# Shaping a nanobody against an HTH cro/C1-type domain-containing protein

Target, the HTH cro/C1-type domain-containing protein: MSVLKNRLKEHRSARNLTQADLAVMAQVSRKTINTIENEVFIPSTLLALSLARVLDVKVEDLFYLEET

Starting nanobody, numbered sequentially along the chain: EVQLVESGGGLVQPGGSLRLSCAASGRTEGIYNVGWFRQAPGQEREFVALIILIDGSTDYSDSAKGRFTISRDNAKNTVYLQMNSLKPEDTGVYFCAAARRERPPKLYWGQGTQVTVSS

Modelled complex:
């Protein structure tokens, strides 16, 4: 069974961006960023790719599967 | 480069109103979102309002809903924040921020304008 994990907080913090800063760049609410980071919400493929573009990383750098 | 200049801050009594302006100049053709943020001394910068320029849709923080309105004037490359029913907790430096499509994508900041709400 795979569970989606992310390094969104790490990459955002490395750019000195708050959740609200990233939300403005990614055209989503701050709540959306927060719920992704806390693994409450699984983003769509479009949103995941948009976050990667905004942070200038590959999507695989932000999201990965963890086997259970 | 994008330059952002905030104006309209000042000292106001509780319950009063202010209108902030964010004028953009330089390479504005790639700007797609504009937001307002504020920062009180000793605190992290917090979100206030967002306008999405392609369709004009808006979003607000819980503290801003019902009191603040973000709007734009495309002819002047200017975004406004109308602040009504101001409270002492609204005191802080207000910054506008513009997200610009480029490589890598960038968030540009103004220098800020002081808003002080005090009796």
């Amino acid at each position: 069974m795979s569970v989606l994990k992310n390094r969104l907080k790490e990459h955002r913090s490395a750019r000195n961006l708050t959740q609200a800063d990233l939300a403005v760049m990614a055209q989503v609410s701050r709540k959306t960023i927060n719920t992704i980071e806390n693994e409450v919400f699984i983003p769509s493929t479009l949103l995941a790719l948009s976050l990667a573009r905004v942070l200038d990383v590959k999507v695989e750098d932000l999201f990965y599967l963890e086997e259970t | 480069e994008v330059q952002l200049v905030e104006s309209g801050g000042g000292l106001v009594q509780p319950g009063g109103s202010l209108r902030l302006s964010c004028a953009a100049s330089g390479r504005t053709e790639g700007i797609y979102n504009v937001g307002w943020f504020r920062q009180a001394p000793g605190q992290e910068r917090e979100f206030v309002a967002l306008i999405i320029l392609i369709d004009g849709s808006t979003d607000y923080s819980d503290s801003a809903k019902g009191r603040f309105t973000i709007s734009r004037d495309n002819a002047k490359n200017t975004v406004y924040l109308q602040m009504n029913s101001l409270k002492p907790e609204d005191t802080g430096v207000y910054f506008c921020a513009a997200a610009r499509r480029e490589r890598p994508p960038k968030l540009y900041w103004g220098q800020g304008t002081q808003v002080t709400v005090s009796s």

Every structure and binding outcome here comes from computer prediction, and none has been measured.

## Candidate 1

The starting nanobody receives Y32->I in CDR1 and L53->F in CDR2. It has no reliable placement on the target, so the old residues' contacts are unknown. The candidate is predicted to bind more weakly, and the start remains the incumbent. The new complex is also uncertain, leaving no structural explanation.

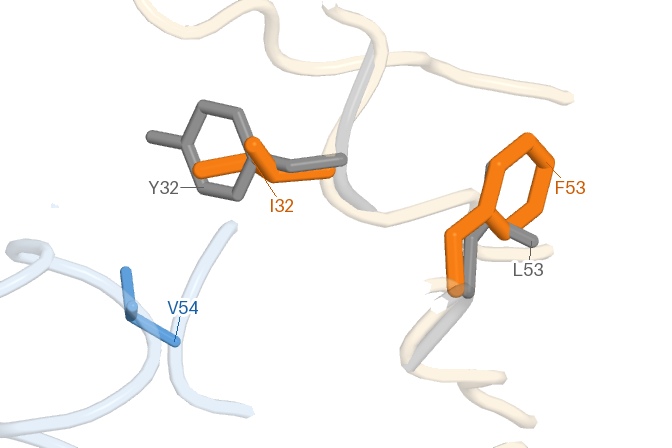
Y32->I and L53->F near target V54, with the old binder laid onto the new pose, old side chains in gray, new ones in orange and target residues in blue. In every panel, a dashed line is a polar contact in that particular model; the discussion ignores those that don't recur across predictions.

## Candidate 2

The substitutions are N33->S, I52->A, I54->N and E102->G, again with no known earlier contacts. Predicted binding is far stronger, and all four are carried forward.

A defined interface now appears. Binder S33 hydrogen-bonds to the backbone of target V24 and rests against V24 and Q27. Binder A52 also meets target Q27, N54 grazes it, and G102 makes no lasting contact. Smaller side chains at 33 and 52 may allow a closer approach, though no substitution is isolated.

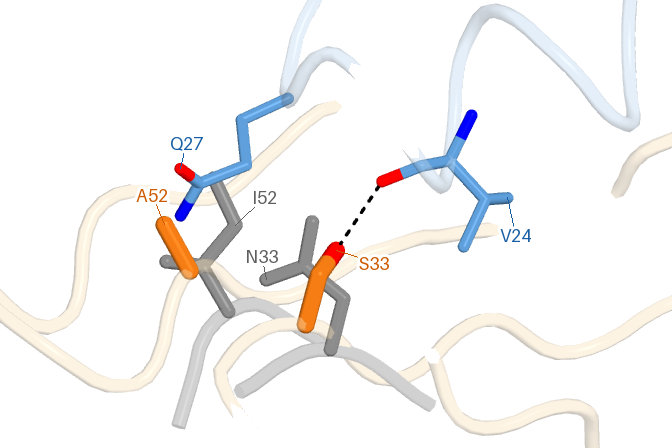
N33->S and I52->A beside target V24 and Q27.

## Candidate 3

Next come D59->Q, A99->V, P104->R and L107->V. In the incumbent, D59 touches target S29, A99 touches M25, P104 touches D56, and L107 lies against D21 and M25. The modelled interaction gets much weaker, and the nanobody loses its reliable placement. Reshaping both side chains beside target M25 could spoil the fit, but the other substitutions may also contribute.

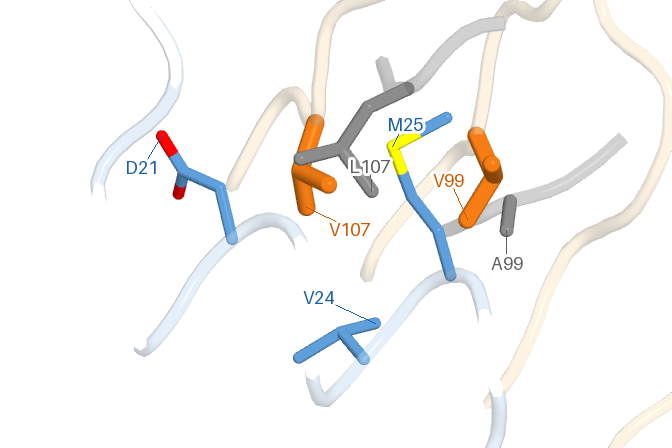
L107->V and A99->V near target D21, V24 and M25.

## Candidate 4

This candidate combines Y32->I, S33->T and P104->R. Binder Y32 and S33 hydrogen-bond to the backbones of target M25 and V24, respectively, and both touch Q27, while binder P104 meets target D56. The set is predicted to be severely damaging. No trustworthy pose remains. Isoleucine lacks tyrosine's hydroxyl and threonine adds a methyl group, so two neighbouring hydrogen bonds may be disturbed together.

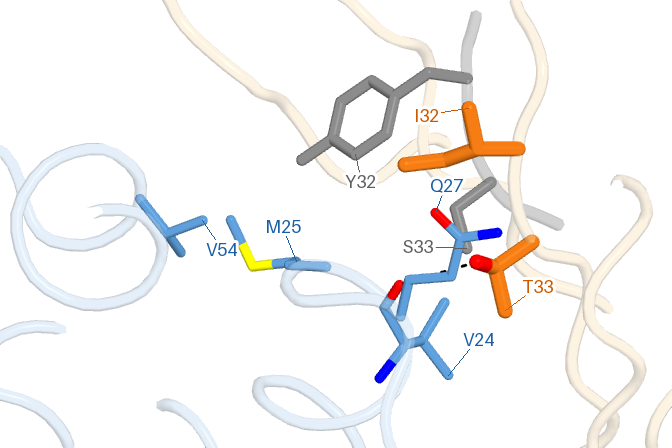
Y32->I and S33->T with target V24, M25, Q27 and V54.

## Candidate 5

In CDR2, L50->I alters a residue lying against target V24, and A52->K alters one against target Q27. The pair is expected to reduce affinity and is dropped. Both positions keep their partners, and binder K52 adds a hydrogen bond to the Q27 backbone, but binder D59 loses target S29. The longer side chain may shift the loop, costing more than the new bond repays.

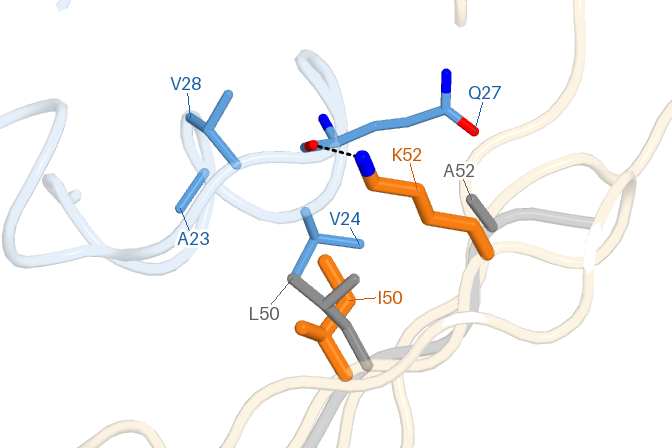
L50->I and A52->K beside target A23, V24, Q27 and V28.

## Candidate 6

Here Y32->I accompanies A52->I, P105->V and K106->R. Beforehand, binder Y32 bonds to the target M25 backbone, A52 touches target Q27, P105 touches target V54, and K106 brushes M25. The combination is predicted to be tolerated, with about the same binding, so the incumbent stays.

Binder I32 and I52 both touch target Q27, but the M25 hydrogen bond is gone, and R106 has no steady partner. Binder V105 reaches target M25 and V54, while A99 and L107 gain target V24. Extra nonpolar contact may offset the lost tyrosine.

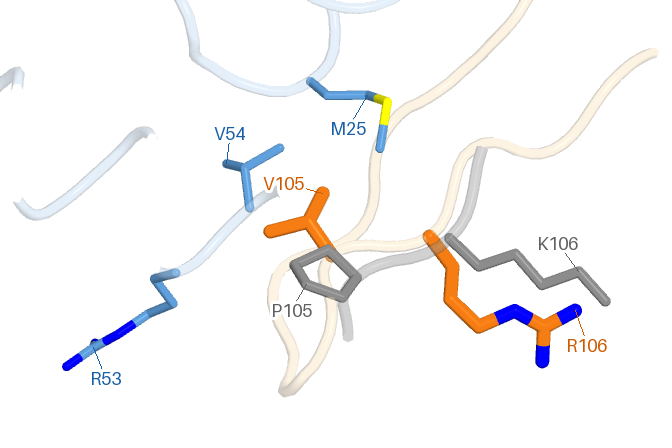
P105->V and K106->R near target M25, R53 and V54.

## Candidate 7

Y32->I is now joined by P104->G and K106->W. The tyrosine engages target M25 and Q27, the proline meets D56, and the lysine only skims M25. Predicted binding is far weaker, with no dependable pose. Glycine may loosen CDR3 just as the tyrosine's hydrogen bond disappears, and this time there is no valine at 105 that might compensate.

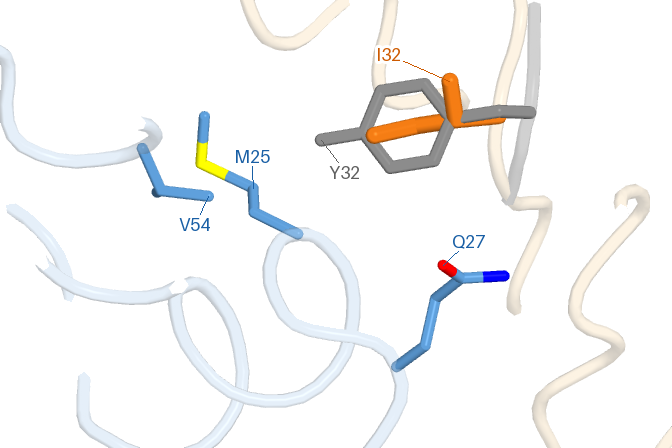
Y32->I, with the variant laid onto the earlier design's pose near target M25, Q27 and V54.

## Candidate 8

The substitutions are V34->A, N54->I and P105->V. Binder V34 and N54 have only glancing contact with target V24 and Q27, respectively, and P105 sits against target V54. This candidate is predicted to bind more tightly and becomes the incumbent, restoring the original isoleucine at 54.

Binder V105 touches target M25 and V54 and forms a backbone-to-backbone hydrogen bond with V54. Nearby, binder R103 gains a salt bridge with target D56, while A34 stays marginal and I54 has no steady contact. Valine supplies the backbone NH that proline lacks, a plausible contributor that is not tested alone.

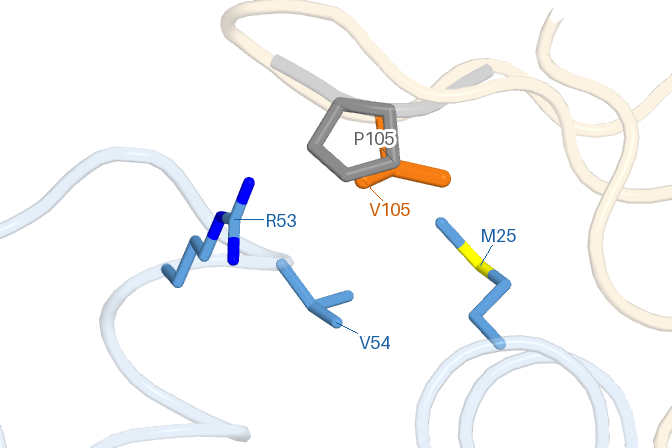
P105->V beside target M25, R53 and V54.

## Candidate 9

A52->I and P104->G replace an alanine touching target Q27 and a proline that now touches target R15 and D56. The modelled interaction gets far weaker, and the complex becomes uncertain. Since isoleucine at 52 is accommodated in candidate 6, suspicion leans toward glycine's flexibility, although the backgrounds differ.

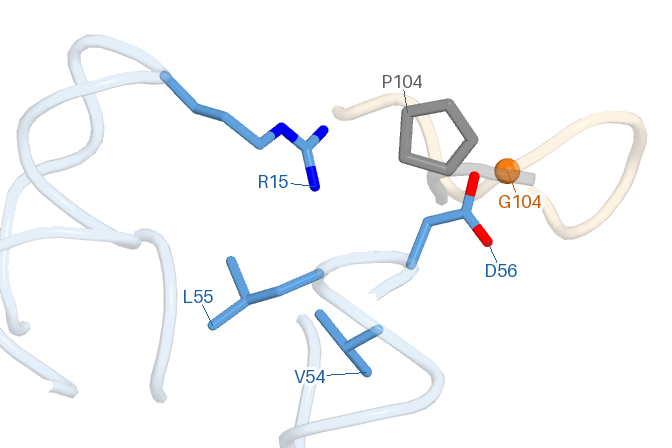
P104->G, with the variant laid onto the earlier design's pose near target R15, V54, L55 and D56.

## Candidate 10

Within CDR3, R103->M changes the residue salt-bridged to target D56, and V105->L changes the one against target M25 and V54. Together they are expected to reduce affinity sharply.

Binder M103 makes no lasting contact. Binder L105 touches target R53 and V54 and hydrogen-bonds through its backbone to R15, but loses M25 and the V54 backbone bond. Elsewhere, binder L50 and L107 gain contacts while S33 loses target Q27. The missing charge pair and a rearranged loop probably outweigh the gains.

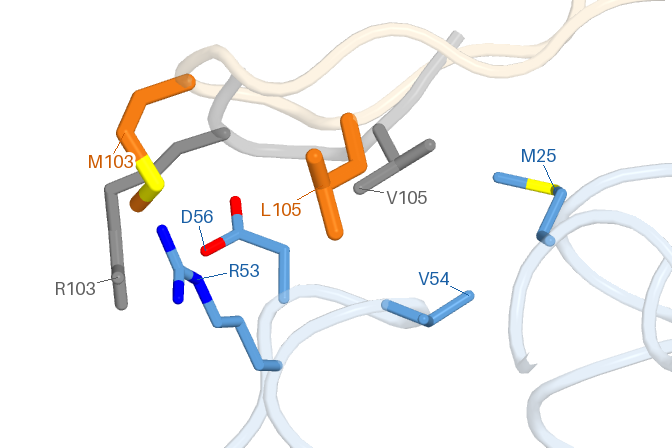
V105->L and R103->M with target M25, R53, V54 and D56.

## Candidate 11

This candidate carries Y32->T, D59->N and R101->D. Binder Y32 engages target M25 and Q27, D59 touches target S29, and R101 sits near the similarly charged target R53. It is predicted to bind much more weakly and cannot be placed reliably. Reversing the charge at 101 could relieve repulsion, but any benefit appears overwhelmed, perhaps by loss of the tyrosine.

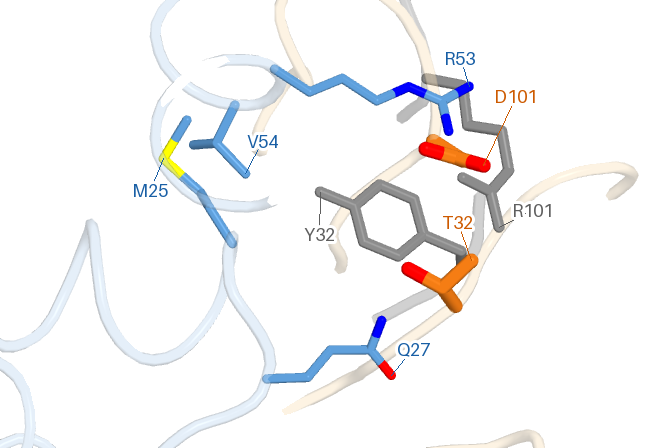
Y32->T and R101->D near target M25, Q27, R53 and V54.

## Candidate 12

CDR3 receives A99->E, R101->Q, P104->H and L107->Q. Binder A99 and L107 share target M25, with L107 also touching D21. Binder R101 lies near target R53, and P104 meets target R15 and D56. These substitutions are predicted to be highly damaging. No credible pose survives, possibly because polar side chains at 99 and 107 suit the nonpolar methionine poorly.

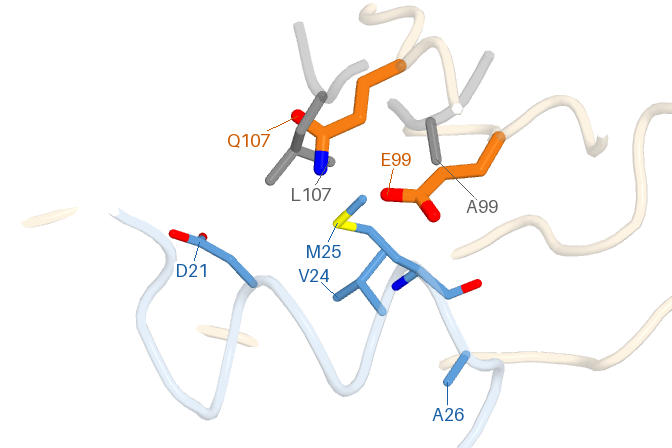
L107->Q and A99->E beside target D21, V24, M25 and A26.

## Candidate 13

L53->F changes a residue that grazes target Q27, and P104->K changes the proline against target R15 and D56. The pair is expected to enhance affinity, and both enter the incumbent.

Binder K104 takes over the salt bridge with target D56 from R103, while F53 still only brushes Q27. Binder L50 gains target A23, L107 gains target V24, and D59 hydrogen-bonds to the target R30 backbone. The benefit may come from better seating across the interface. Positive charge alone seems insufficient, since both combinations containing arginine at 104 fare badly.

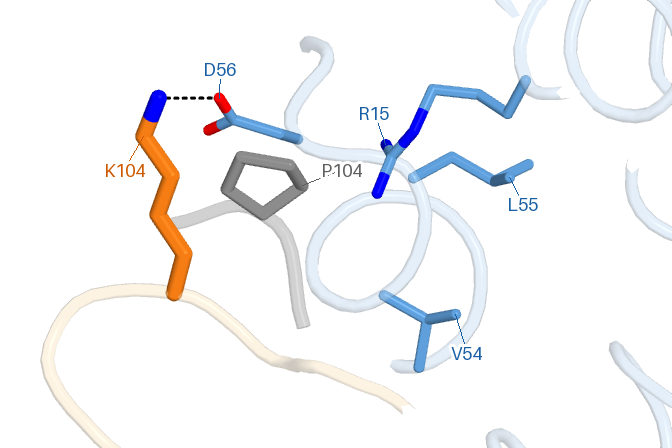
P104->K near target R15, V54, L55 and D56.

## Candidate 14

The substitutions are Y32->T, L50->E, A99->V and R101->Q. In that order, the old residues contact target M25 and Q27, A23 and V24, M25, and R53. Predicted binding is much weaker, and the placement is no longer dependable. Glutamate at 50 would press a charge against a nonpolar stretch of helix, one likely cost among several.

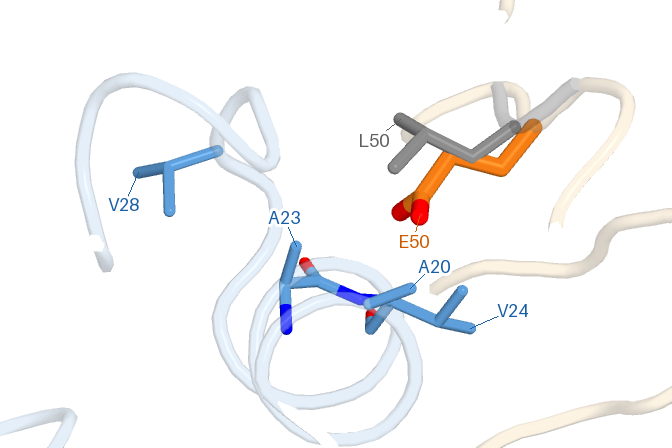
L50->E, with the variant laid onto the earlier design's pose near target A20, A23, V24 and V28.

## Candidate 15

Y32->Q and A99->F replace two residues touching target M25, while K104->Y replaces the salt-bridge partner of target D56. The modelled interaction gets far weaker, leaving no reliable contacts to inspect. Phenylalanine may be too large for the alanine's space, and tyrosine cannot supply lysine's charge.

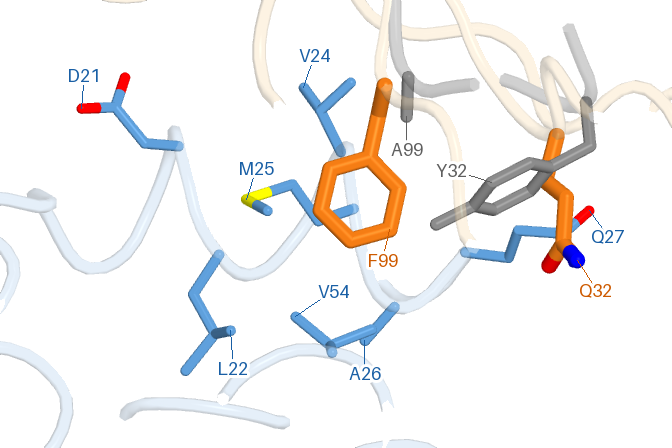
Y32->Q and A99->F, with the variant laid onto the earlier design's pose near target residues including V24, M25 and Q27.

## Candidate 16

Y32->L is paired with I54->Q. The tyrosine bonds to the target M25 backbone and touches M25 and Q27, whereas the isoleucine scarcely reaches Q27. The candidate is predicted to bind far more weakly.

Binder L32 keeps only target Q27, Q54 remains peripheral, and A99 gains target V24. With so little changing at 54, the likeliest cause is the loss of tyrosine's hold on M25.

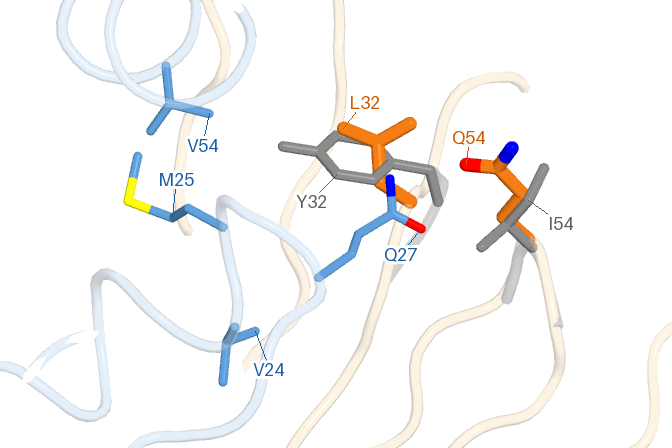
Y32->L and I54->Q with target V24, M25, Q27 and V54.

## Candidate 17

This candidate combines Y32->S, S33->M and K104->N. The old residues provide hydrogen bonds to the backbones of target M25 and V24 and the salt bridge to D56. The set is expected to reduce affinity greatly, so the incumbent stays.

Binder S32 hydrogen-bonds to target Q27, M33 touches target V24 and Q27, and A52 loses Q27. Binder N104 bonds to target R15 and, backbone to backbone, to R53 and V54, while binder R103 and V105 also gain contacts. These new interactions apparently cannot replace the original anchors.

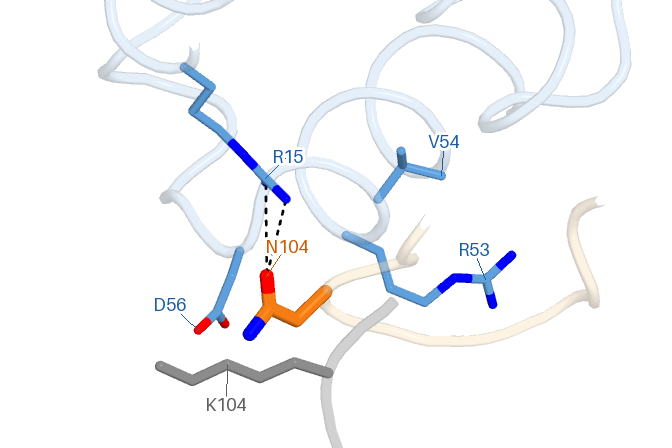
K104->N beside target R15, R53, V54 and D56.

## What this target wants from a binder

Candidate 13 is the best design, with a confidently modelled interface and far stronger predicted binding than the start. It carries N33->S, V34->A, I52->A, L53->F, E102->G, P104->K and P105->V.

Final sequence: EVQLVESGGGLVQPGGSLRLSCAASGRTEGIYSAGWFRQAPGQEREFVALIAFIDGSTDYSDSAKGRFTISRDNAKNTVYLQMNSLKPEDTGVYFCAAARRGRKVKLYWGQGTQVTVSS

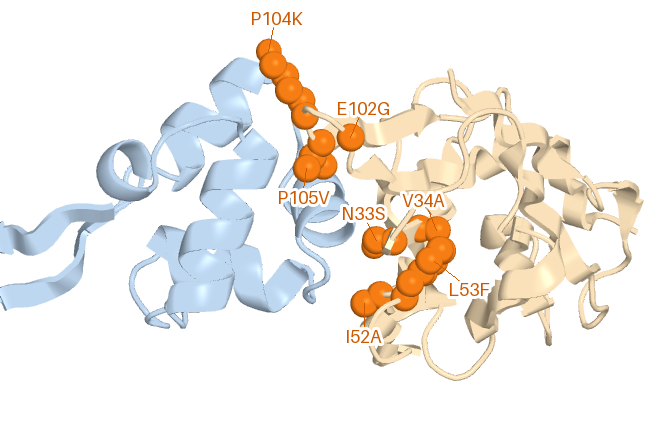
The final complex, with the target pale blue, the binder pale orange and side chains that differ from the start as orange spheres.

The predictions favor nonpolar cover for the target helix bearing A20, A23, V24 and M25. Binder L50, A99 and L107 supply it, together with framework F37 and F47, while framework R45 forms a salt bridge with target D21. At the end of that helix, they favor tyrosine at binder position 32 and serine at 33, both hydrogen-bonding to the target backbone. A small residue at 52 sits against target Q27, and binder D59 engages target S29 and R30.

In CDR3, the predictions favor valine at 105 against target V54 and a positive side chain positioned to reach target D56, supplied here by binder K104.

They disfavor combinations that put polar or charged groups at 50, 99 or 107, enlarge 99, place glycine at 104 or leave target D56 without a charged partner. Replacing binder Y32 is tolerated only once, alongside added nonpolar contact. Because every candidate changes several residues, these preferences are inferences from combinations, with the best support for keeping the backbone hydrogen bonds, the nonpolar cover and the D56 charge pair together.